Scientist: An arginine sits on a strand at this site on bacterial glutamate 5-kinase, with an aspartate and several histidines nearby. The binder is an antibody Fv.

The target is: MDCPCAARAGTLTVDAGAREAIVGGKRSLLPSGVRHVDGDFGRGDPVDLADAHGAVFARGLSAYDANELRRIAGRHTADIEAVLGYRYLDEAVHRDDLAVL

The starting design is: VH: QVQLVQSGAEVVKPGASVKVSCKASGYTDTAYDFHWVRQAPGQGLEWIGSIFPAVGSTNYAQKFQGRATLTVDTSISTAYMELSRLRSDDTAVYYCTRYDEDTGIEFDVWGKGTTVTVSS VL: DIVMTQTPLSLSVTPGQPASISCKSSQSVYDDYSGDLLSWYLQKPGQSPQSLIYKVSNRASGVPDRFSGSGSGTDFTLKISRVEAEDVGVYYCGQLIGYTATFGSGTKVEIK

This is the structural model for those sequences.
């Protein structure tokens, strides 16, 4: 159910390669495509996906909390377990939880 | 057509700090990273760190964590690298370069370098 | 930090002969979206470094086609099919995973 005060709990700055894969290829956002994490949010919380110019191009549900994402941002998916000590999901935002605007 | 113009040579004493500037001329977009690379006399290239002006995020090589500080003043398109607690082995040429987020081309433009000499 | 190991450290070449430089990374430089983020740079005497090859095999603007890059995973190669006098300098490989970078130690190329 939507909250009128916030539709999102944070913003992920996404690199150009990931943006193109998401918009043009309908792919998931992986940690390696995350440049920066703004806000405090938990797993399953809504986040905006923004390009390097700050333009929001998609919205989705984060697979990891904000602190987890900060630690794995820019890392290859295979490195998640080495960095966090576990791997919950491969994606930062799964394509089934993404809406391109 | 983009140029990275660096500040002039510095001579400093051990234990002091130095702050080098890098101005991106003819370009005011915040969609690229500034990177800093140094080269000691007769040695290879050594990456120091990067700053992404759009959000202010920084990355540092482990060797420079805690000694190097990268900042940016986007109003004048200028990045700064400050290195503290200088030692004689910090004597080097300090280069700035860029990663262009829009094109994905790595380190296509380099500054001419700033010589920092740490002398007792 | 990812360690980049270049071989050889020094190379003396007769003009017109081929040259080959190896770069090995301590771990994968593969980015899920962009592929292997491995670049090559040339520093001519007295100059700043300049880009030669990016993303393994793409020549930078103005780079002659006698320069080629190849490889994948952790093993990469720069080849110069016919070395010319203007190719003298120090060649570096570099990687840019996660918006961090490391460079190889360099390969000095000289004309014999």
């Amino acid at each position: 159910m939507d909250c009128p005060c916030a539709a999102r709990a944070g913003t992920l700055t996404v690199d150009a390669g990931a943006r193109e894969a998401i918009v043009g290829g309908k792919r998931s956002l992986l940690p390696s495509g995350v440049r920066h994490v703004d806000g405090d949010f938990g797993r399953g919380d809504p986040v905006d996906l923004a390009d390097a110019h700050g333009a929001v191009f998609a919205r989705g549900l984060s697979a990891y909390d904000a602190n987890e994402l900060r630690r794995i941002a820019g890392r290859h998916t295979a490195d998640i377990e080495a960095v966090l000590g576990y791997r919950y999901l491969d994606e930062a935002v799964h394509r089934d939880d993404l809406a391109v605007l | 057509q983009v140029q990275l113009v660096q500040s002039g040579a510095e001579v400093v004493k051990p234990g002091a700090s130095v702050k080098v500037s890098c101005k991106a001329s003819g370009y005011t977009d915040t969609a690229y990273d500034f990177h800093w690379v140094r080269q000691a006399p007769g040695q290879g290239l050594e990456w120091i760190g990067s700053i992404f002006p759009a959000v202010g995020s920084t990355n540092y090589a482990q060797k420079f964590q805690g000694r190097a500080t990268l900042t940016v003043d986007t109003s004048i398109s200028t990045a700064y690298m400050e290195l503290s607690r200088l030692r004689s082995d910090d004597t080097a040429v300090y280069y700035c370069t860029r990663y262009d987020e829009d094109t994905g081309i790595e380190f296509d433009v380099w500054g001419k370098g700033t010589t920092v000499t740490v002398s007792s | 930090d990812i360690v980049m190991t270049q071989t050889p450290l020094s190379l003396s070449v007769t003009p017109g002969q081929p040259a080959s430089i190896s770069c090995k990374s301590s771990q994968s430089v593969y980015d899920d979206y962009s592929g292997d983020l491995l670049s090559w740079y040339l520093q001519k005497p007295g100059q700043s470094p300049q880009s030669l090859i990016y993303k393994v095999s793409n020549r930078a603007s103005g780079v002659p086609d006698r320069f080629s890059g190849s490889g994948s995973g952790t093993d990469f190669t720069l080849k110069i099919s016919r070395v010319e006098a203007e190719d003298v300098g120090v060649y570096y490989c570099g990687q840019l995973i996660g918006y961090t970078a490391t460079f190889g130690s360099g390969t000095k190329v000289e004309i014999k």

Colleague: That arginine is target R35. Numbering is sequential along each chain, with HC and LC marking the binder's heavy and light chains. Every structure and outcome here is computed, and none is measured.

Scientist: Each trial is compared with the incumbent, the best design so far. If the binder carried HC S57D, would its binding get stronger?

Colleague: No, predicted binding stays about the same. Serine only grazes target H36, while aspartate packs against it and forms a hydrogen bond. However, HC E101 loses its bond to the target A16 backbone, which may offset the gain. The starting design remains the incumbent.

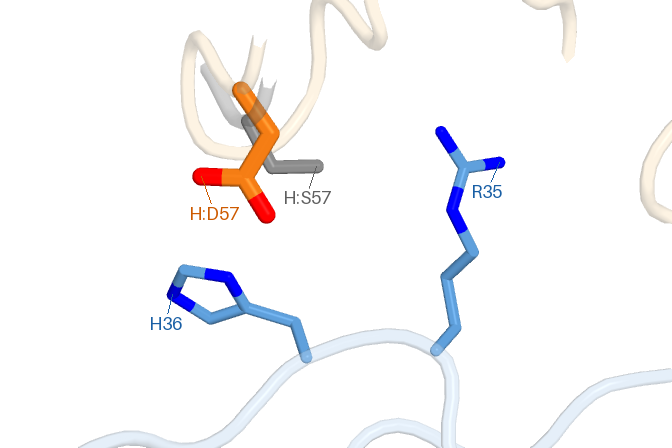
HC S57D near target R35 and H36, with the old side chain gray, the new one orange and target residues blue. Each close-up shows one of several predicted models, with close polar atoms joined by dashes; a bond that most other predictions lack is treated as absent in the text.

Scientist: Can you tell me whether HC D29F, V55L and S57G together improve or worsen binding?

Colleague: They greatly worsen predicted binding. In the incumbent, HC V55 rests against target H36, while HC D29 and S57 skim target H53 and H36, respectively. The mutant has no reliable modelled placement, so contacts cannot explain the loss.

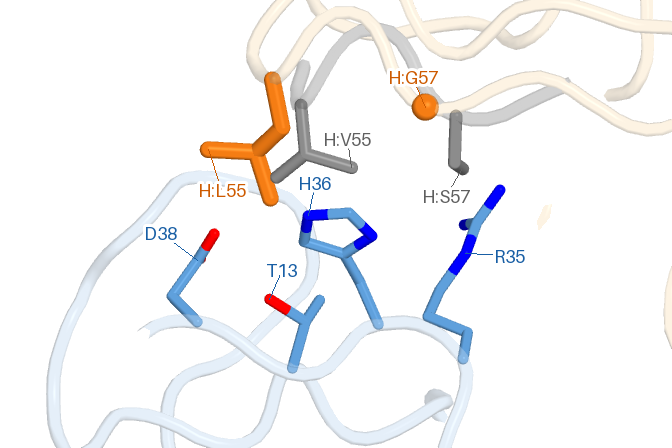
HC V55L and S57G near target T13, R35, H36 and D38.

Scientist: Assess whether LC Y33V with LC Y99W damages binding.

Colleague: It does; predicted binding suffers badly. LC Y33 normally lies against target G17, A18, A21, R27, L30 and G33, and hydrogen-bonds to the backbone of target S28 and L30. LC Y99 bonds to target D15. Both replacements lack tyrosine's hydroxyl and valine lacks its reach, perhaps why no dependable pose emerges.

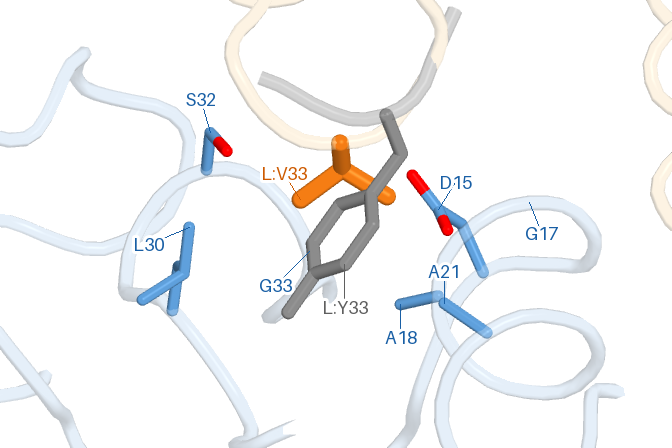
LC Y33V near target G17, A18, A21 and L30.

Scientist: Would HC D33N with LC D32N strengthen binding?

Colleague: No, it is predicted to weaken sharply. HC D33 forms a salt bridge with target R35, and LC D32 hydrogen-bonds to target S32 and H76. Asparagine keeps their size but removes their charge, suggesting that at least one charge matters, though the mutant's placement is uncertain.

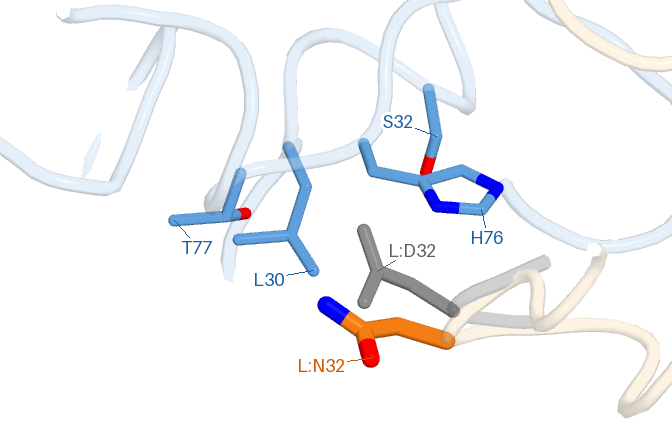
LC D32N near target L30, S32, H76 and T77.

Scientist: Does HC V55Q improve or worsen binding?

Colleague: It worsens predicted binding. Glutamine keeps valine's packing against target H36 and adds a hydrogen bond to target T13, but HC E101 loses its bond to the target A16 backbone. A new polar contact may not repay a disturbance elsewhere.

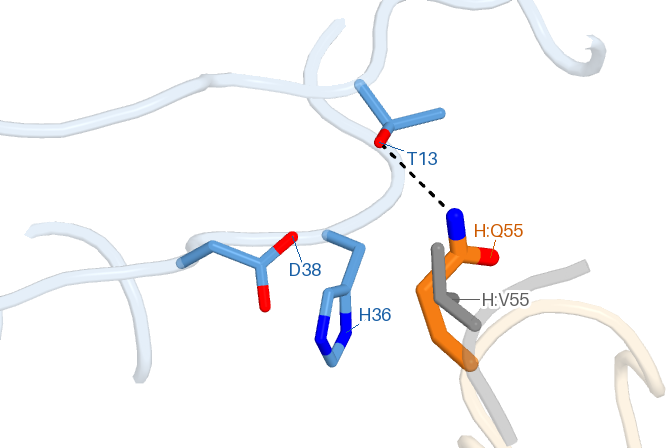
HC V55Q near target T13, H36 and D38.

Scientist: Assess whether HC F52V with LC Y30Q damages binding.

Colleague: It does; modelled binding suffers. HC F52 leans on target R35 and A52, and LC Y30 on target H76. The smaller replacements hardly reach the target, so lost aromatic packing is a likely cause.

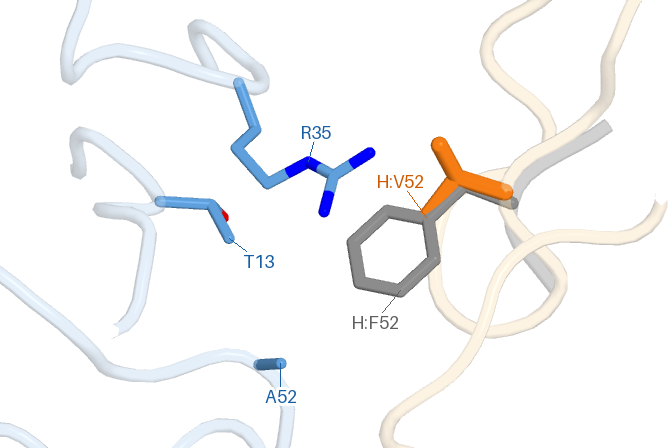
HC F52V near target T13, R35 and A52.

Scientist: If the binder carried HC F52D and S57D, would binding get stronger?

Colleague: No, it is predicted to be far weaker, with no trustworthy pose. HC S57D alone is neutral, which points to HC F52D or the combination. Although target R35 is positive, it seems to prefer a ring here to another acid.

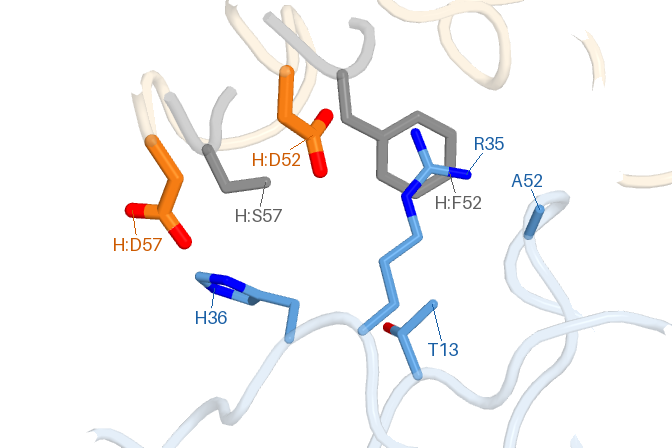
HC F52D and S57D near target R35, H36 and A52.

Scientist: Can you tell me whether HC S57N with HC E101W improves or worsens binding?

Colleague: The pair worsens predicted binding. Asparagine, like serine, makes little contact. Tryptophan packs against target T13, D15, R35 and A52, but gives up glutamate's salt bridge to R35 and its bond to the target A16 backbone. LC D32 also loses its hydrogen bonds. Bulk seems a poor substitute for those polar links.

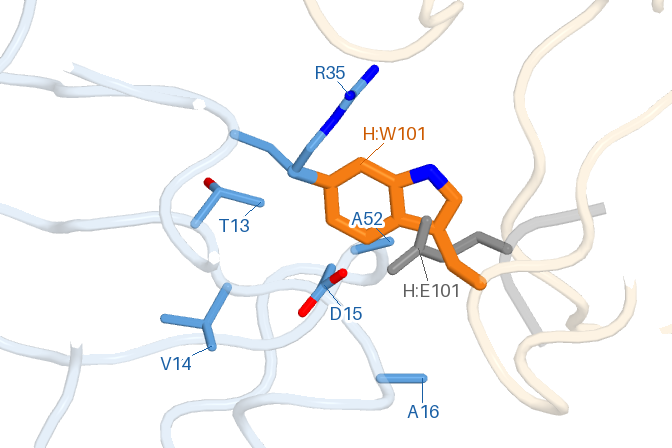
HC E101W near target D15, A16, R35 and A52.

Scientist: Assess whether HC D102Y with LC Y30R and Y33R damages binding.

Colleague: It does; predicted binding falls steeply. HC D102 ordinarily bonds to target H53, while the tyrosines cover target H76 and the patch around L30. Flexible, charged arginines may replace those rings poorly, but the new contacts cannot be modelled reliably.

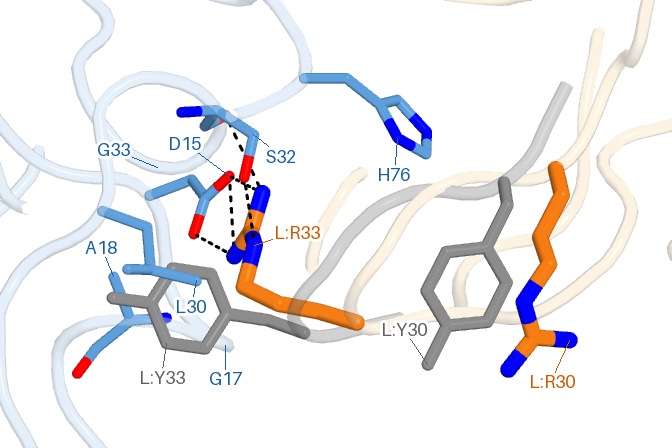
LC Y33R and Y30R near target A18, L30 and H76.

Scientist: Would LC Y30E, D32R and Y33N strengthen binding?

Colleague: No, the prediction is much weaker binding. This removes two packing rings and reverses the charge beside target S32 and H76. No convincing pose results, and the three effects cannot be separated.

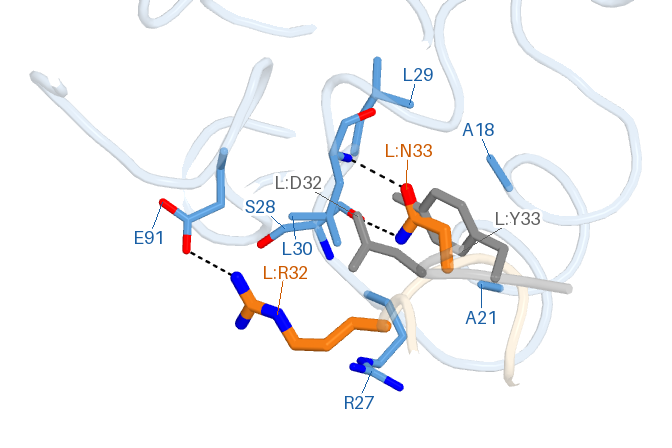
LC Y33N and D32R near target A21, R27, S28 and L30.

Scientist: Does HC S57I with LC D31P and Y99F improve or worsen binding?

Colleague: It greatly worsens predicted binding, leaving the pose unresolved. HC S57 and LC D31 only brush the target, but proline could distort the LC loop. Phenylalanine also lacks the hydroxyl that LC Y99 offers target D15. Any of the three may contribute.

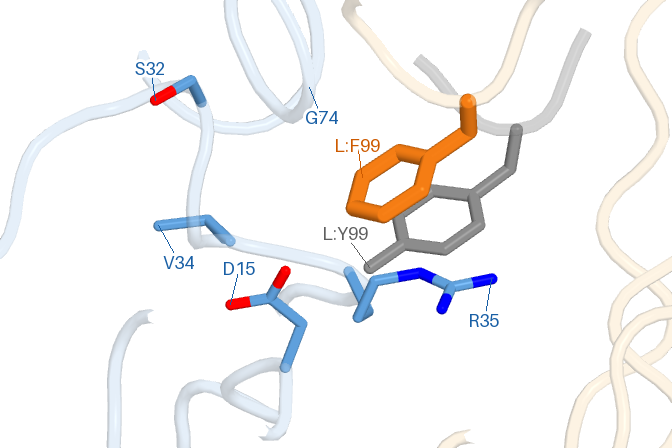
LC Y99F near target D15, R35 and G74.

Scientist: Assess whether HC F52Y with LC D32E damages binding.

Colleague: It doesn't; predicted binding improves, and both mutations enter the incumbent. HC Y52 preserves the ring against target R35 and A52. The longer LC E32 keeps the bond to target S32 and trades the one to H76 for bonds to target T77, including its backbone. That reach may help, though the trial doesn't isolate it. Meanwhile, HC D102 loses its bond to target H53.

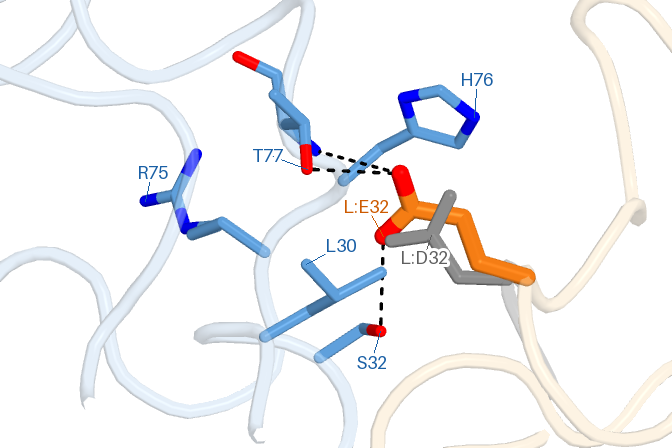
LC D32E near target L30, S32, H76 and T77.

Scientist: If this incumbent carried HC E101S with LC D31K and Y99R, would binding get stronger?

Colleague: No, it is expected to weaken instead. LC K31 gains a salt bridge to target D15, but LC R99 swaps tyrosine's bond to D15 for one to the target R35 backbone. HC S101 reduces the R35 salt bridge to a hydrogen bond and loses target A16. The losses apparently outweigh the gains.

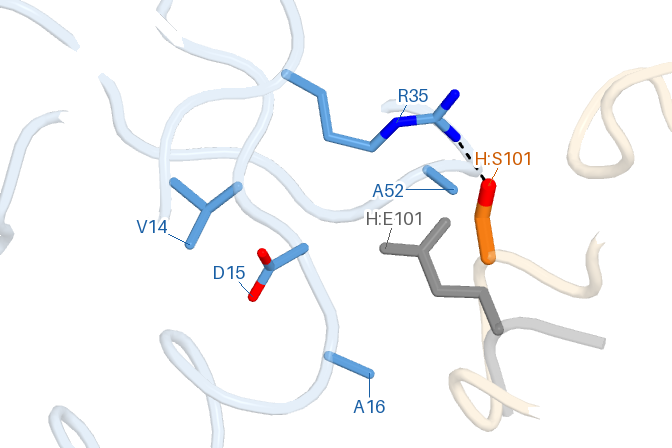
HC E101S near target D15, A16 and R35.

Scientist: Can you tell me whether HC S57D with LC D31Y and G98N improves or worsens binding?

Colleague: It improves predicted binding, and all three are carried forward. Each replaces a marginal contact. HC D57 hydrogen-bonds to target H36, LC Y31 bonds to target D15 and the A18 backbone, and LC N98 packs against target G74. Since HC S57D alone is neutral in the starting design, the LC mutations plausibly contribute.

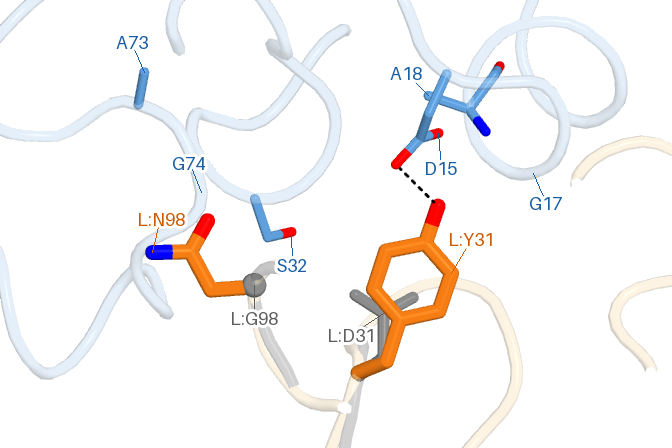
LC D31Y and G98N near target D15, A18, S32 and G74.

Scientist: Assess whether HC G104E damages binding.

Colleague: It doesn't; computed binding improves, and the mutation joins the incumbent. Glycine has no steady target contact and glutamate merely grazes target G17, so the contacts don't explain the gain.

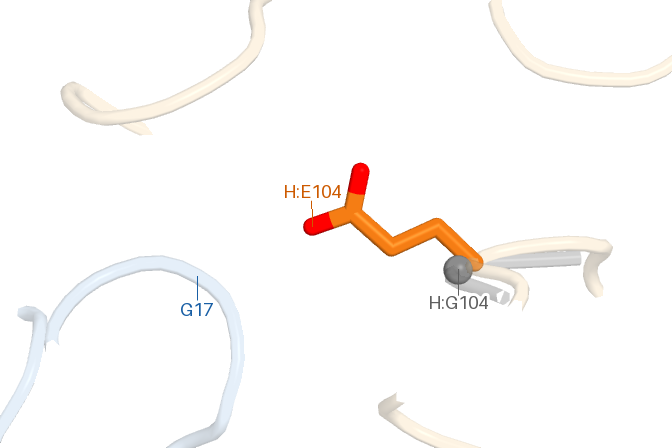
HC G104E near target G17.

Scientist: Would HC D33S make binding stronger?

Colleague: No, it is predicted to weaken. Serine loses the salt bridge to target R35, and HC E101 loses its bond to the target A16 backbone. HC D57 picks up a bridge to R35, but apparently cannot compensate.

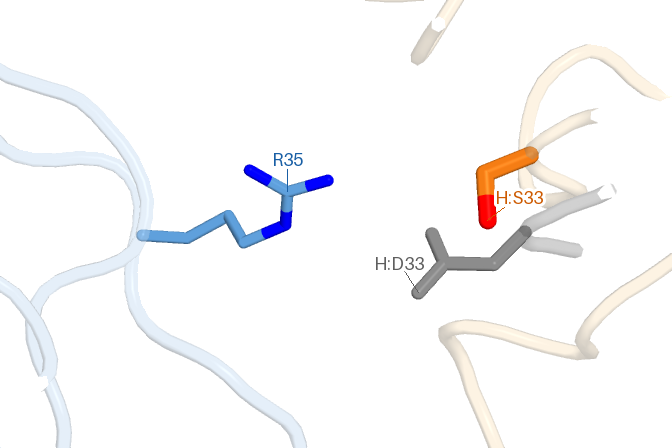
HC D33S near target R35.

Scientist: Which design is best overall?

Colleague: The one carrying HC F52Y, S57D and G104E with LC D31Y, D32E and G98N. Its predicted binding is far better than the starting design's, and its interface is modelled with confidence.

Its sequence is: VH: QVQLVQSGAEVVKPGASVKVSCKASGYTDTAYDFHWVRQAPGQGLEWIGSIYPAVGDTNYAQKFQGRATLTVDTSISTAYMELSRLRSDDTAVYYCTRYDEDTEIEFDVWGKGTTVTVSS VL: DIVMTQTPLSLSVTPGQPASISCKSSQSVYYEYSGDLLSWYLQKPGQSPQSLIYKVSNRASGVPDRFSGSGSGTDFTLKISRVEAEDVGVYYCGQLINYTATFGSGTKVEIK

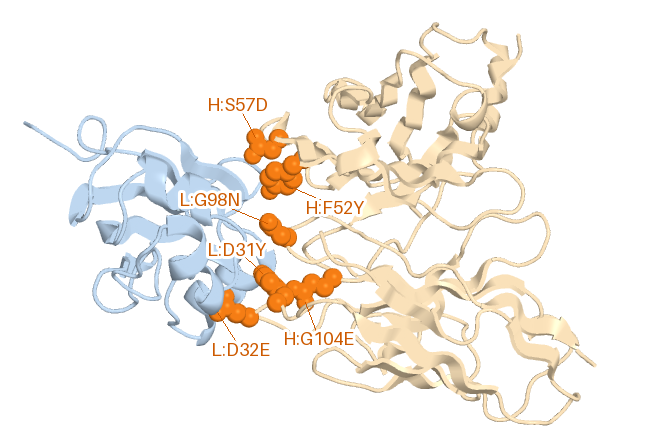
The final complex, with the target pale blue, the binder pale orange and side chains that differ from the start as orange spheres.

Scientist: What does this target want from a binder?

Colleague: Around target R35, the predictions favor acids at HC 33 and 101 and an aromatic ring at HC 52. Only HC 33 among these is tested alone. They favor tyrosines at LC 31 and 99 to bond with target D15, another at LC 33 to cover the patch around target L30, and glutamate at LC 32 to reach target T77.

At the edges, they favor valine at HC 55 and glutamate at HC 104, and accommodate HC D57 and LC N98. They argue against neutralizing the acids beside target R35, replacing interface rings with small or charged side chains, and gaining a new contact at the cost of the existing polar network.